# Side-chain swaps in a minibinder against PhnG

The starting design is an 82-residue helical minibinder that sits with its third and fourth helices against PhnG, a phosphonate C-P lyase system protein from Burkholderiales. All structures and effects described here come from a structure prediction model and may not reflect real binding.

Target sequence: MTQAQCNARRDWLWALVHASRERLQSAATRMLAPHRFEGLREPETGLVMVRGRMGGTGDSFNLGEATVARCVQRLIDPQGLHFVGVGYRLGRDLELVRWIAQFDALLQHPAHQADLLRSFIDPLRDEIHATRAAHAREVEASRVQFQTLDPQVAS

Starting design: MTREEALERIRRAIRRAYAGDPERAREIVERVDRAYASSEDADEFIVALHDLFLRVFLEEGDVTFDLFTEMLDILGRYADED

Here is the predicted structure of the unmutated complex.
């Protein structure tokens, strides 16, 4: 895999890891169904220790335990090429991590990569960035609005 | 790339990512070395490393997404070139 291919995998893994469940479910229904996969690590949950930093800059310390779901899948390729995908996400959603792993495997296949990047990954990445930008604006607006909060309740 | 070359690249990536904590780097490298020694072929090593890297990264909490994806890229090149 070339340097450009390594960067591409980093980018689609980022998008898959941050995608909403609804977005992944919709895409999986359309795009994964024609393919066969083998579980090298069936989806499972486990506990992990989440670490943080005191005051954002200090030494790391344990924040507590979190549940993680994880999965390893291989795309069944009739020519014997090895396309192994990985999936993880905080929480207990086993189907979600199976979809992430299957997409990661499928995206490595040269016959599918370009179409999936343009039709799925690129729009997904843009949606995630747009959502994060909108959330950042909401947090800033809420901070200002907090100083002038109207006590009126829901609609 | 050979299995041995993949192992050495992974070792270097870990040591670089944990340059500020060499004892932790050593611990993680030892777990990688045990996974290498206990695997009989490329597929077993890839699966063991995916499982190990996921545990190490999530259990550490501080392991960056960049290190994780770098290790996956090394494993992808290992599989493609064998």
């Amino acid at each position: 895999m070339t340097q450009a291919q390594c960067n591409a995998r980093r980018d689609w893994l980022w998008a898959l890891v941050h995608a909403s469940r609804e977005r992944l479910q919709s895409a999986a229904t359309r795009m994964l169904a024609p393919h066969r996969f083998e579980g090298l690590r069936e989806p499972e949950t486990g506990l992990v220790m989440v670490r943080g930093r005191m005051g954002g800059t200090g030494d790391s310390f344990n924040l507590g335990e979190a549940t993680v779901a994880r999965c390893v899948q291989r795309l069944i390729d009739p020519q014997g090429l090895h396309f192994v995908g990985v999936g993880y996400r905080l929480g207990r959603d086993l189907e979600l991590v199976r979809w992430i792993a299957q997409f990661d495997a499928l995206l490595q296949h040269p016959a599918h990569q370009a179409d999936l990047l343009r039709s799925f990954i690129d729009p997904l990445r843009d949606e995630i960035h747009a959502t994060r930008a909108a959330h950042a604006r909401e947090v800033e607006a809420s901070r200002v609005q907090f100083q002038t909060l109207d006590p009126q309740v829901a609609s | 790339m050979t299995r041995e070359e993949a192992l050495e690249r992974i070792r270097r990536a870990i040591r670089r990512a944990y340059a500020g904590d060499p004892e932790r780097a050593r611990e993680i490298v030892e777990r990688v070395d045990r996974a290498y020694a206990s695997s009989e072929d490329a597929d077993e090593f890839i699966v063991a490393l995916h499982d190990l890297f996921l545990r190490v990264f999530l259990e550490e909490g501080d392991v960056t997404f960049d290190l994780f994806t770098e290790m996956l890229d090394i494993l992808g090149r290992y599989a493609d070139e064998d």

Binder helix 3 lies across the target's strands, with I46, V47, H50, L54 and L58 facing a largely hydrophobic surface. Binder D43 and D51 form salt bridges with target R74 and R41. Helix 4 reaches the target's N-terminal helix, where binder D66 pairs with target R10. Each candidate is compared with the current lead, initially this design.

## 1. L54F, E59Q and R77K

If L54F, E59Q and R77K are made together, binding is predicted to be poorer. In the current lead, binder L54 rests against target R70 and Y88, binder E59 against target V48, and binder R77 against target M1. The candidate cannot be placed reliably, so its contacts are unknown and no single swap can be blamed.

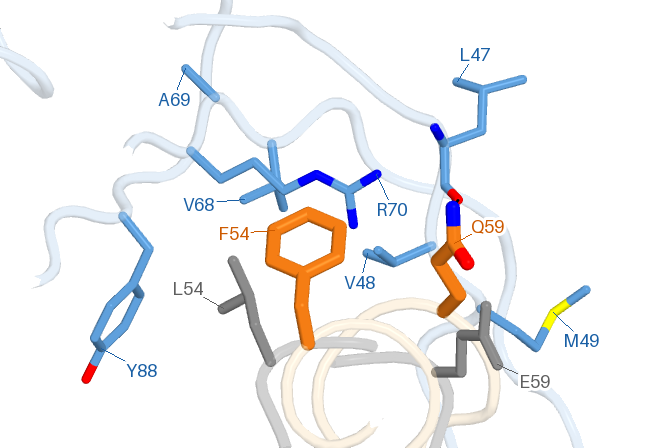
L54F and E59Q near target V48, R70 and Y88, with old side chains in gray, new ones in orange and target residues in blue. In every panel, a dashed line is a polar contact in that particular model; the description keeps to bonds found in a majority of the models.

## 2. R24K and D73M

The computed change in binding for R24K with D73M is a decrease. Binder R24, on helix 2, makes no lasting contact with the target, while binder D73 lies against target C6. The pair leaves the binding mode uncertain, and the earlier contacts do not explain why.

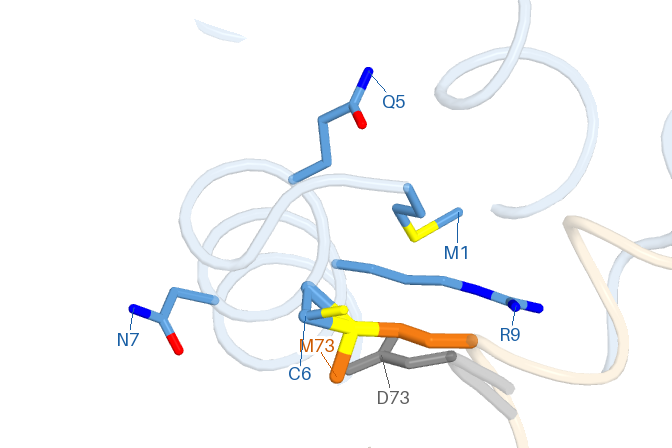
D73M beside target M1, Q5, C6 and R9.

## 3. L58Q

My read on L58Q is a probable loss in predicted affinity. Binder L58 sits among target V48, V68 and Y88, and with glutamine the model finds no dependable placement. A polar amide is presumably a poor substitute in this hydrophobic patch, where it would shed water without finding good hydrogen-bond partners.

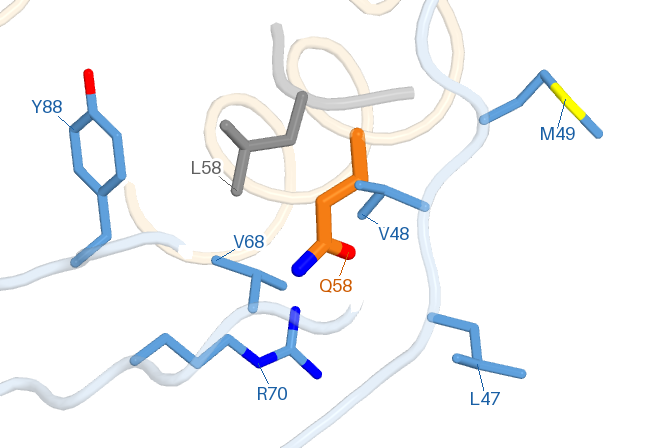
L58Q, overlaid on the earlier design's pose, near target V48, V68 and Y88.

## 4. H50F, G76A and R77Q

With H50F, G76A and R77Q, binding is expected to be far better. Binder F50 keeps the histidine's contacts with target V72 and V86 and extends to R70 and Y88. Binder A76 grazes target R9 and Q108, Q77 lets go of target M1, and binder D51 now nestles against target R41.

A nonpolar ring plausibly suits the valines better than histidine does, and alanine generally stabilizes a helix relative to glycine, but the contributions cannot be separated. All three swaps carry forward into the new lead.

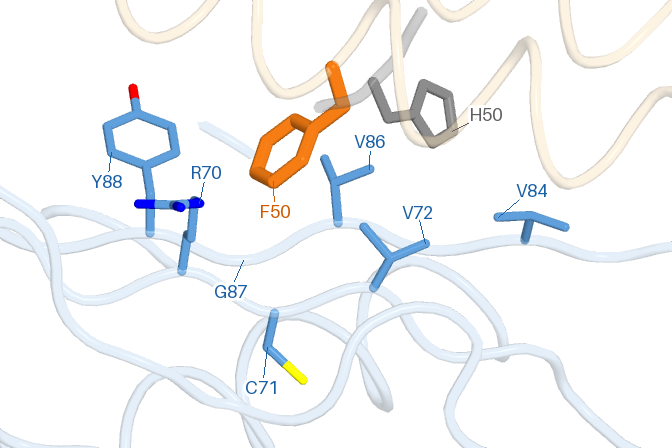
H50F among target R70, V72, V86 and Y88.

## 5. T69I

The predicted change in binding for T69I is an increase. Both side chains lie against target R10, and binder D73 gains contact with target M1. Isoleucine replaces a hydroxyl with hydrocarbon, which may better cover the aliphatic stem of the arginine. The swap joins the current lead.

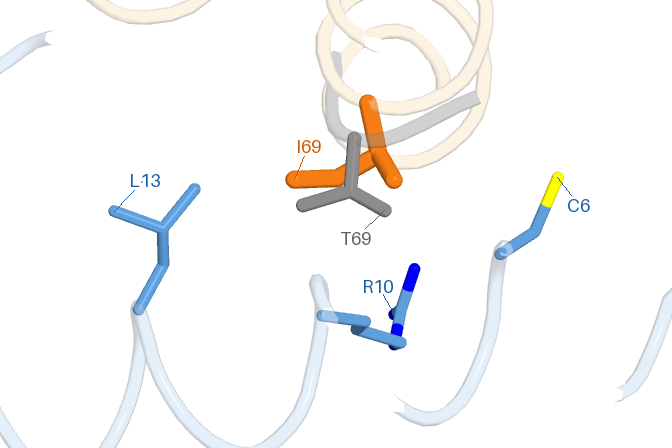
T69I beside target C6, R10 and L13.

## 6. L54V and Q77L

I read L54V with Q77L as a large loss in predicted affinity. Binder V54 touches target V68 but gives up the leucine's contacts with R70 and Y88. Binder position 77 meets target M1 as either glutamine or leucine. The shorter reach of valine is the likelier cause, though it is not tested alone.

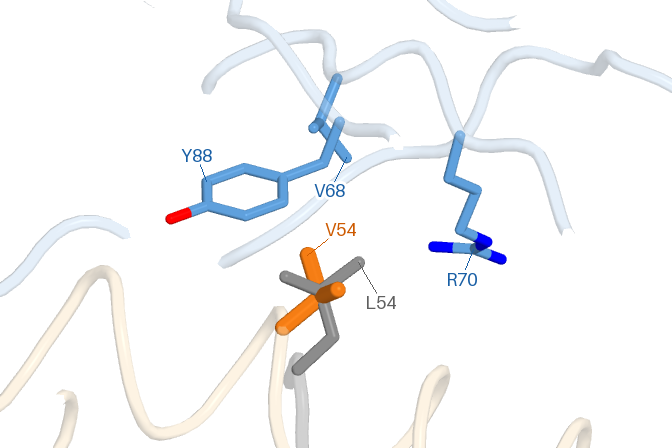
L54V near target V68, R70 and Y88.

## 7. D43N and Q77S

If D43N and Q77S are made, modelled binding is much poorer. Binder D43 lies against target L40 and forms a salt bridge with R74, while binder Q77 touches target M1. The candidate has no trustworthy placement. Asparagine keeps roughly the shape of aspartate without its charge, so a lost salt bridge is a reasonable suspect, although Q77S may contribute.

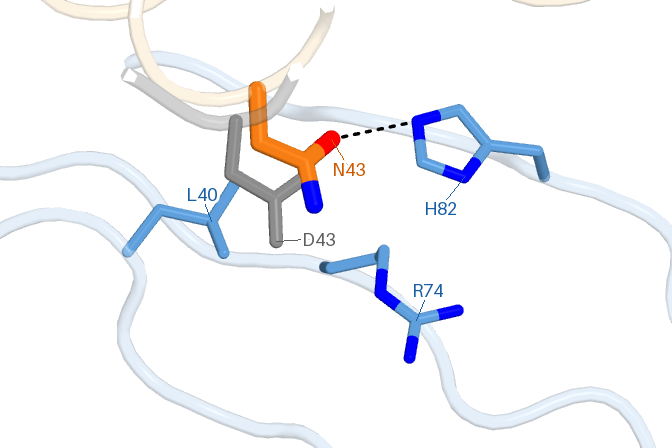
D43N near target L40, R74 and H82.

## 8. D43Y, V47F and D80H

The computed change for D43Y, V47F and D80H is a steep decrease in binding, and the model cannot settle on a complex. Tyrosine removes the charge that pairs with target R74. Phenylalanine may crowd the space binder V47 occupies among target L40, R41 and V72. Binder D80 only skims target L81 and H82, making it a less obvious cause.

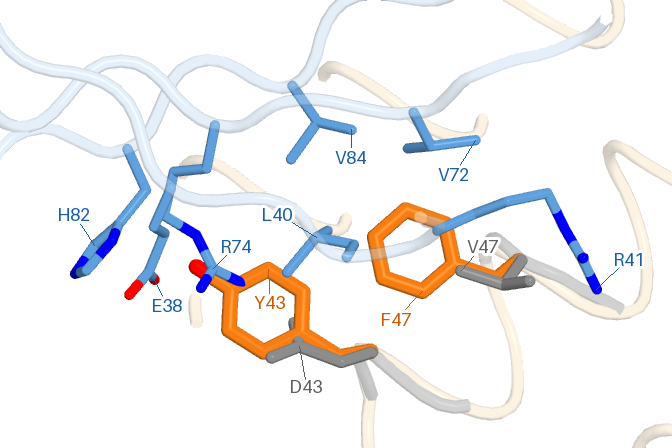
V47F and D43Y, overlaid on the earlier design's pose, near target L40, R41, V72 and R74.

## 9. A76Y

My read on A76Y is a probable large drop in predicted affinity. Where alanine brushes target R9 and Q108, tyrosine presses against M1, F83 and Q108, but binder L72 loses its packing with target R9. The bulky ring may lever helix 4 out of position, so that its new contacts cost more than they give.

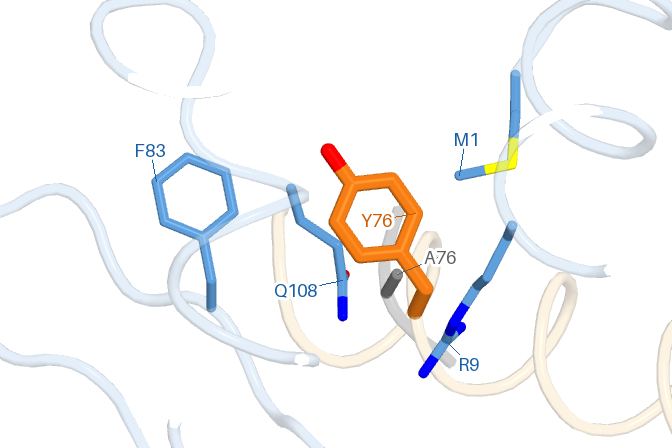
A76Y among target M1, R9, F83 and Q108.

## 10. L54F

If L54F is made alone, binding is predicted to be far poorer. The leucine's fit against target R70 and Y88 gives way to an uncertain placement of the whole binder. Together with the valine result, this suggests a site sensitive to shape, where hydrophobicity is not enough.

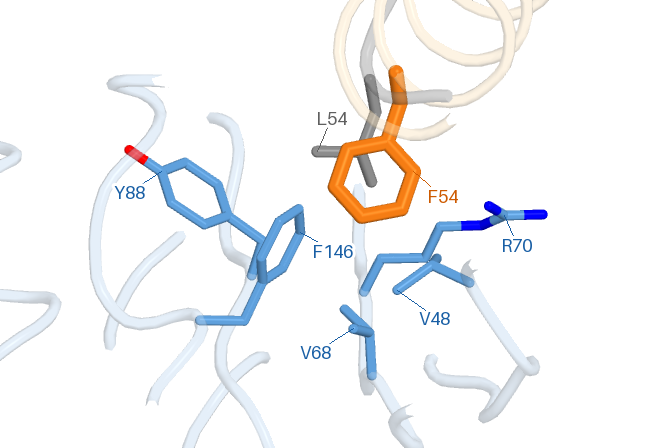
L54F near target V68, R70 and Y88.

## 11. D66W and I69Q

The expected change in binding for D66W with I69Q is a sharp decrease. Both binder positions engage target R10, D66 through a salt bridge and I69 through nonpolar contact. The swaps remove the complementary charge and make the neighbouring side chain polar. Either could explain why no credible arrangement emerges.

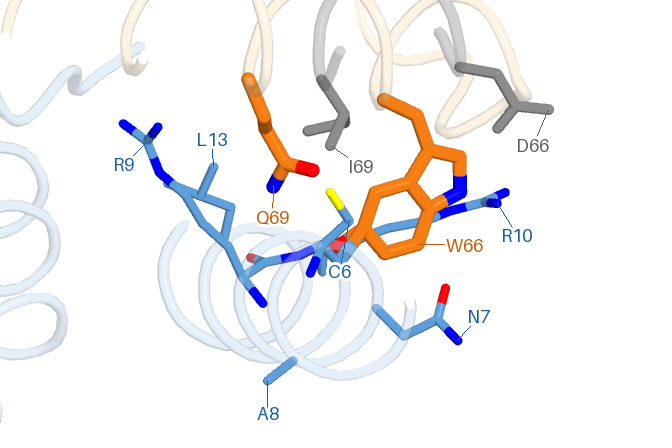
I69Q and D66W near target C6, R9, R10 and L13.

## 12. I46F and D82N

I read I46F with D82N as a probable gain in predicted affinity. Binder I46 only grazes target V84, whereas F46 spreads over V72, V84 and V86. The binder's terminal residue loses a faint contact with target H82. Fuller coverage of the valines is the likelier source of the gain, though it is not isolated. Both swaps enter the current lead.

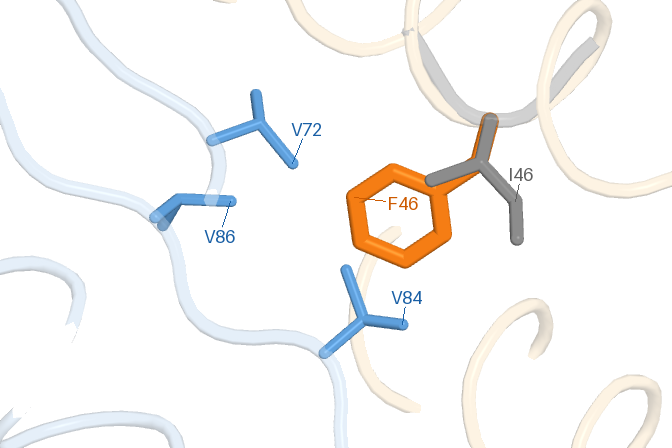
I46F against target V72, V84 and V86.

## 13. R55E, F68S and Q77I

With R55E, F68S and Q77I, binding is expected to be far poorer. In the current lead, binder R55 hydrogen-bonds to the backbone of target L47, binder F68 leans on target Y88, and Q77 just reaches target M1. The candidate cannot be positioned with confidence. Glutamate cannot donate a hydrogen bond as arginine does, and serine removes an aromatic surface, so either may be responsible.

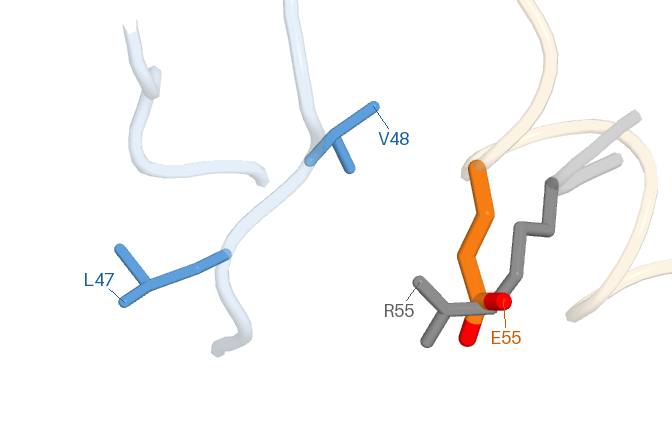
R55E beside target L47 and V48.

## 14. D73M

The predicted change in binding for D73M alone is an increase. Aspartate touches target M1 and C6, while methionine also reaches Q5 and R9, and binder L72 regains a backbone hydrogen bond to target R9. A flexible, nonpolar chain seems to suit this surface. The same swap fared poorly in candidate 2, where either R24K or the earlier background could account for the difference. D73M is carried forward.

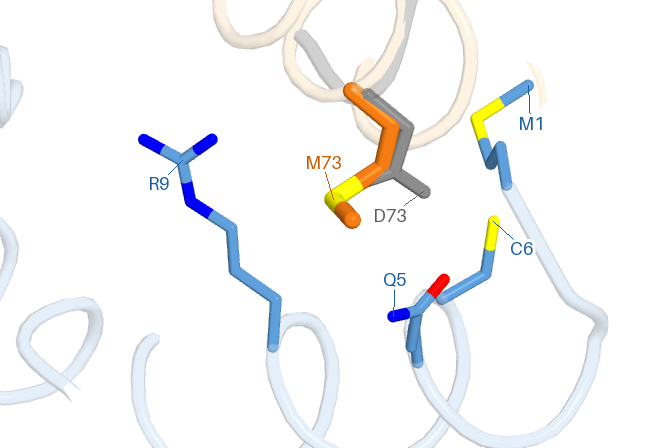
D73M among target M1, Q5, C6 and R9.

## 15. I69K

My read on I69K is a probable major loss in predicted affinity. Binder I69 rests against target C6 and R10, and lysine leaves the complex poorly defined. A positive charge beside the arginine is probably repulsive, consistent with the apparent preference for a nonpolar residue here.

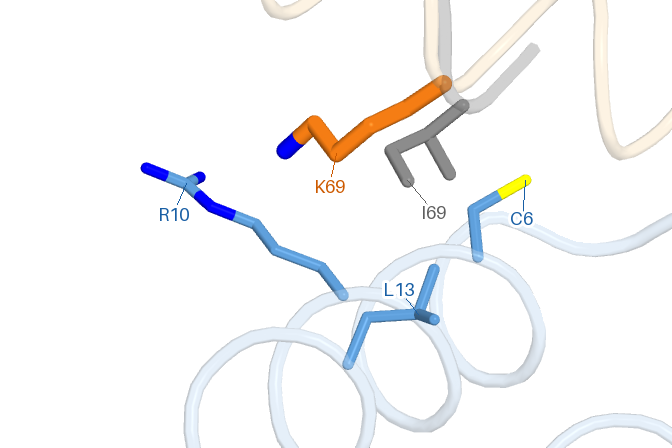
I69K near target C6, R10 and L13.

## 16. L54F, F65Y and D80A

If L54F, F65Y and D80A are made, computed binding is far poorer. Binder F54 keeps contact with target R70 and Y88 and adds V68, and binder A79 reaches target V84. Binder positions 65 and 80 retain their partners, target R10 and H82.

However, binder F57 leaves target Y88, and binder R55 and E59 lose their hydrogen bonds to the backbone of target L47 and M49. The larger ring at 54 may displace this end of helix 3, which would fit its poor showing alone.

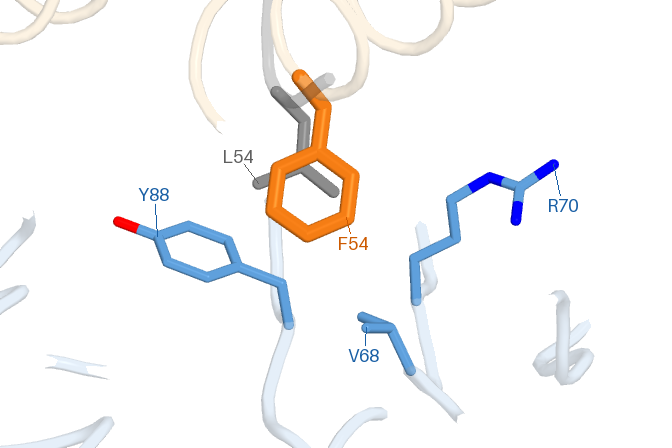
L54F against target V68, R70 and Y88.

## What the target asks of a binder

The best design is candidate 14, which carries I46F, H50F, T69I, D73M, G76A, R77Q and D82N. It is predicted to bind far better than the start, with a confidently modelled interface.

Final design: MTREEALERIRRAIRRAYAGDPERAREIVERVDRAYASSEDADEFFVALFDLFLRVFLEEGDVTFDLFIEMLMILAQYADEN

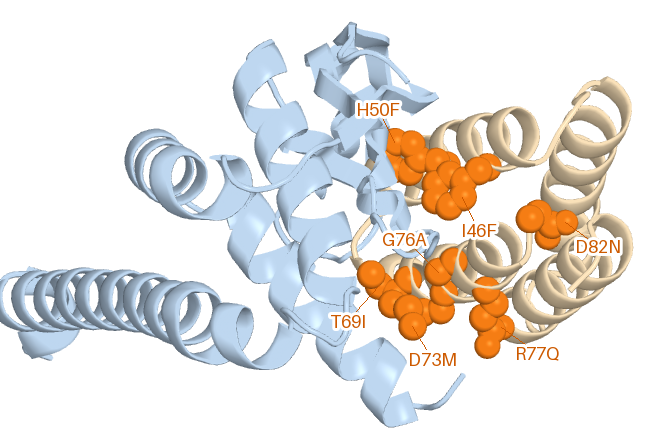
The final complex, with the target in pale blue, the binder in pale orange and side chains that differ from the start as orange spheres.

On the target's strands, the predictions favor phenylalanine at binder positions 46 and 50, covering the patch around target V72 and V86, although each arrived with other swaps. They favor leucine at 54 against target R70 and Y88, and at 58 against target V48 and V68. Along the target's N-terminal helix, they favor nonpolar side chains, with isoleucine at binder position 69 and methionine at 73.

The favored designs also keep binder D43, D51 and D66 opposite target R74, R41 and R10, binder F57 and F68 against target Y88, and the hydrogen bonds from binder R55 and E59 to the target's backbone. None of these is tested in isolation.

The predictions disfavor phenylalanine at binder position 54, glutamine at 58, lysine at 69 and tyrosine at 76, and probably valine at 54. Added bulk appears useful where it covers open hydrophobic surface without disturbing neighbouring contacts.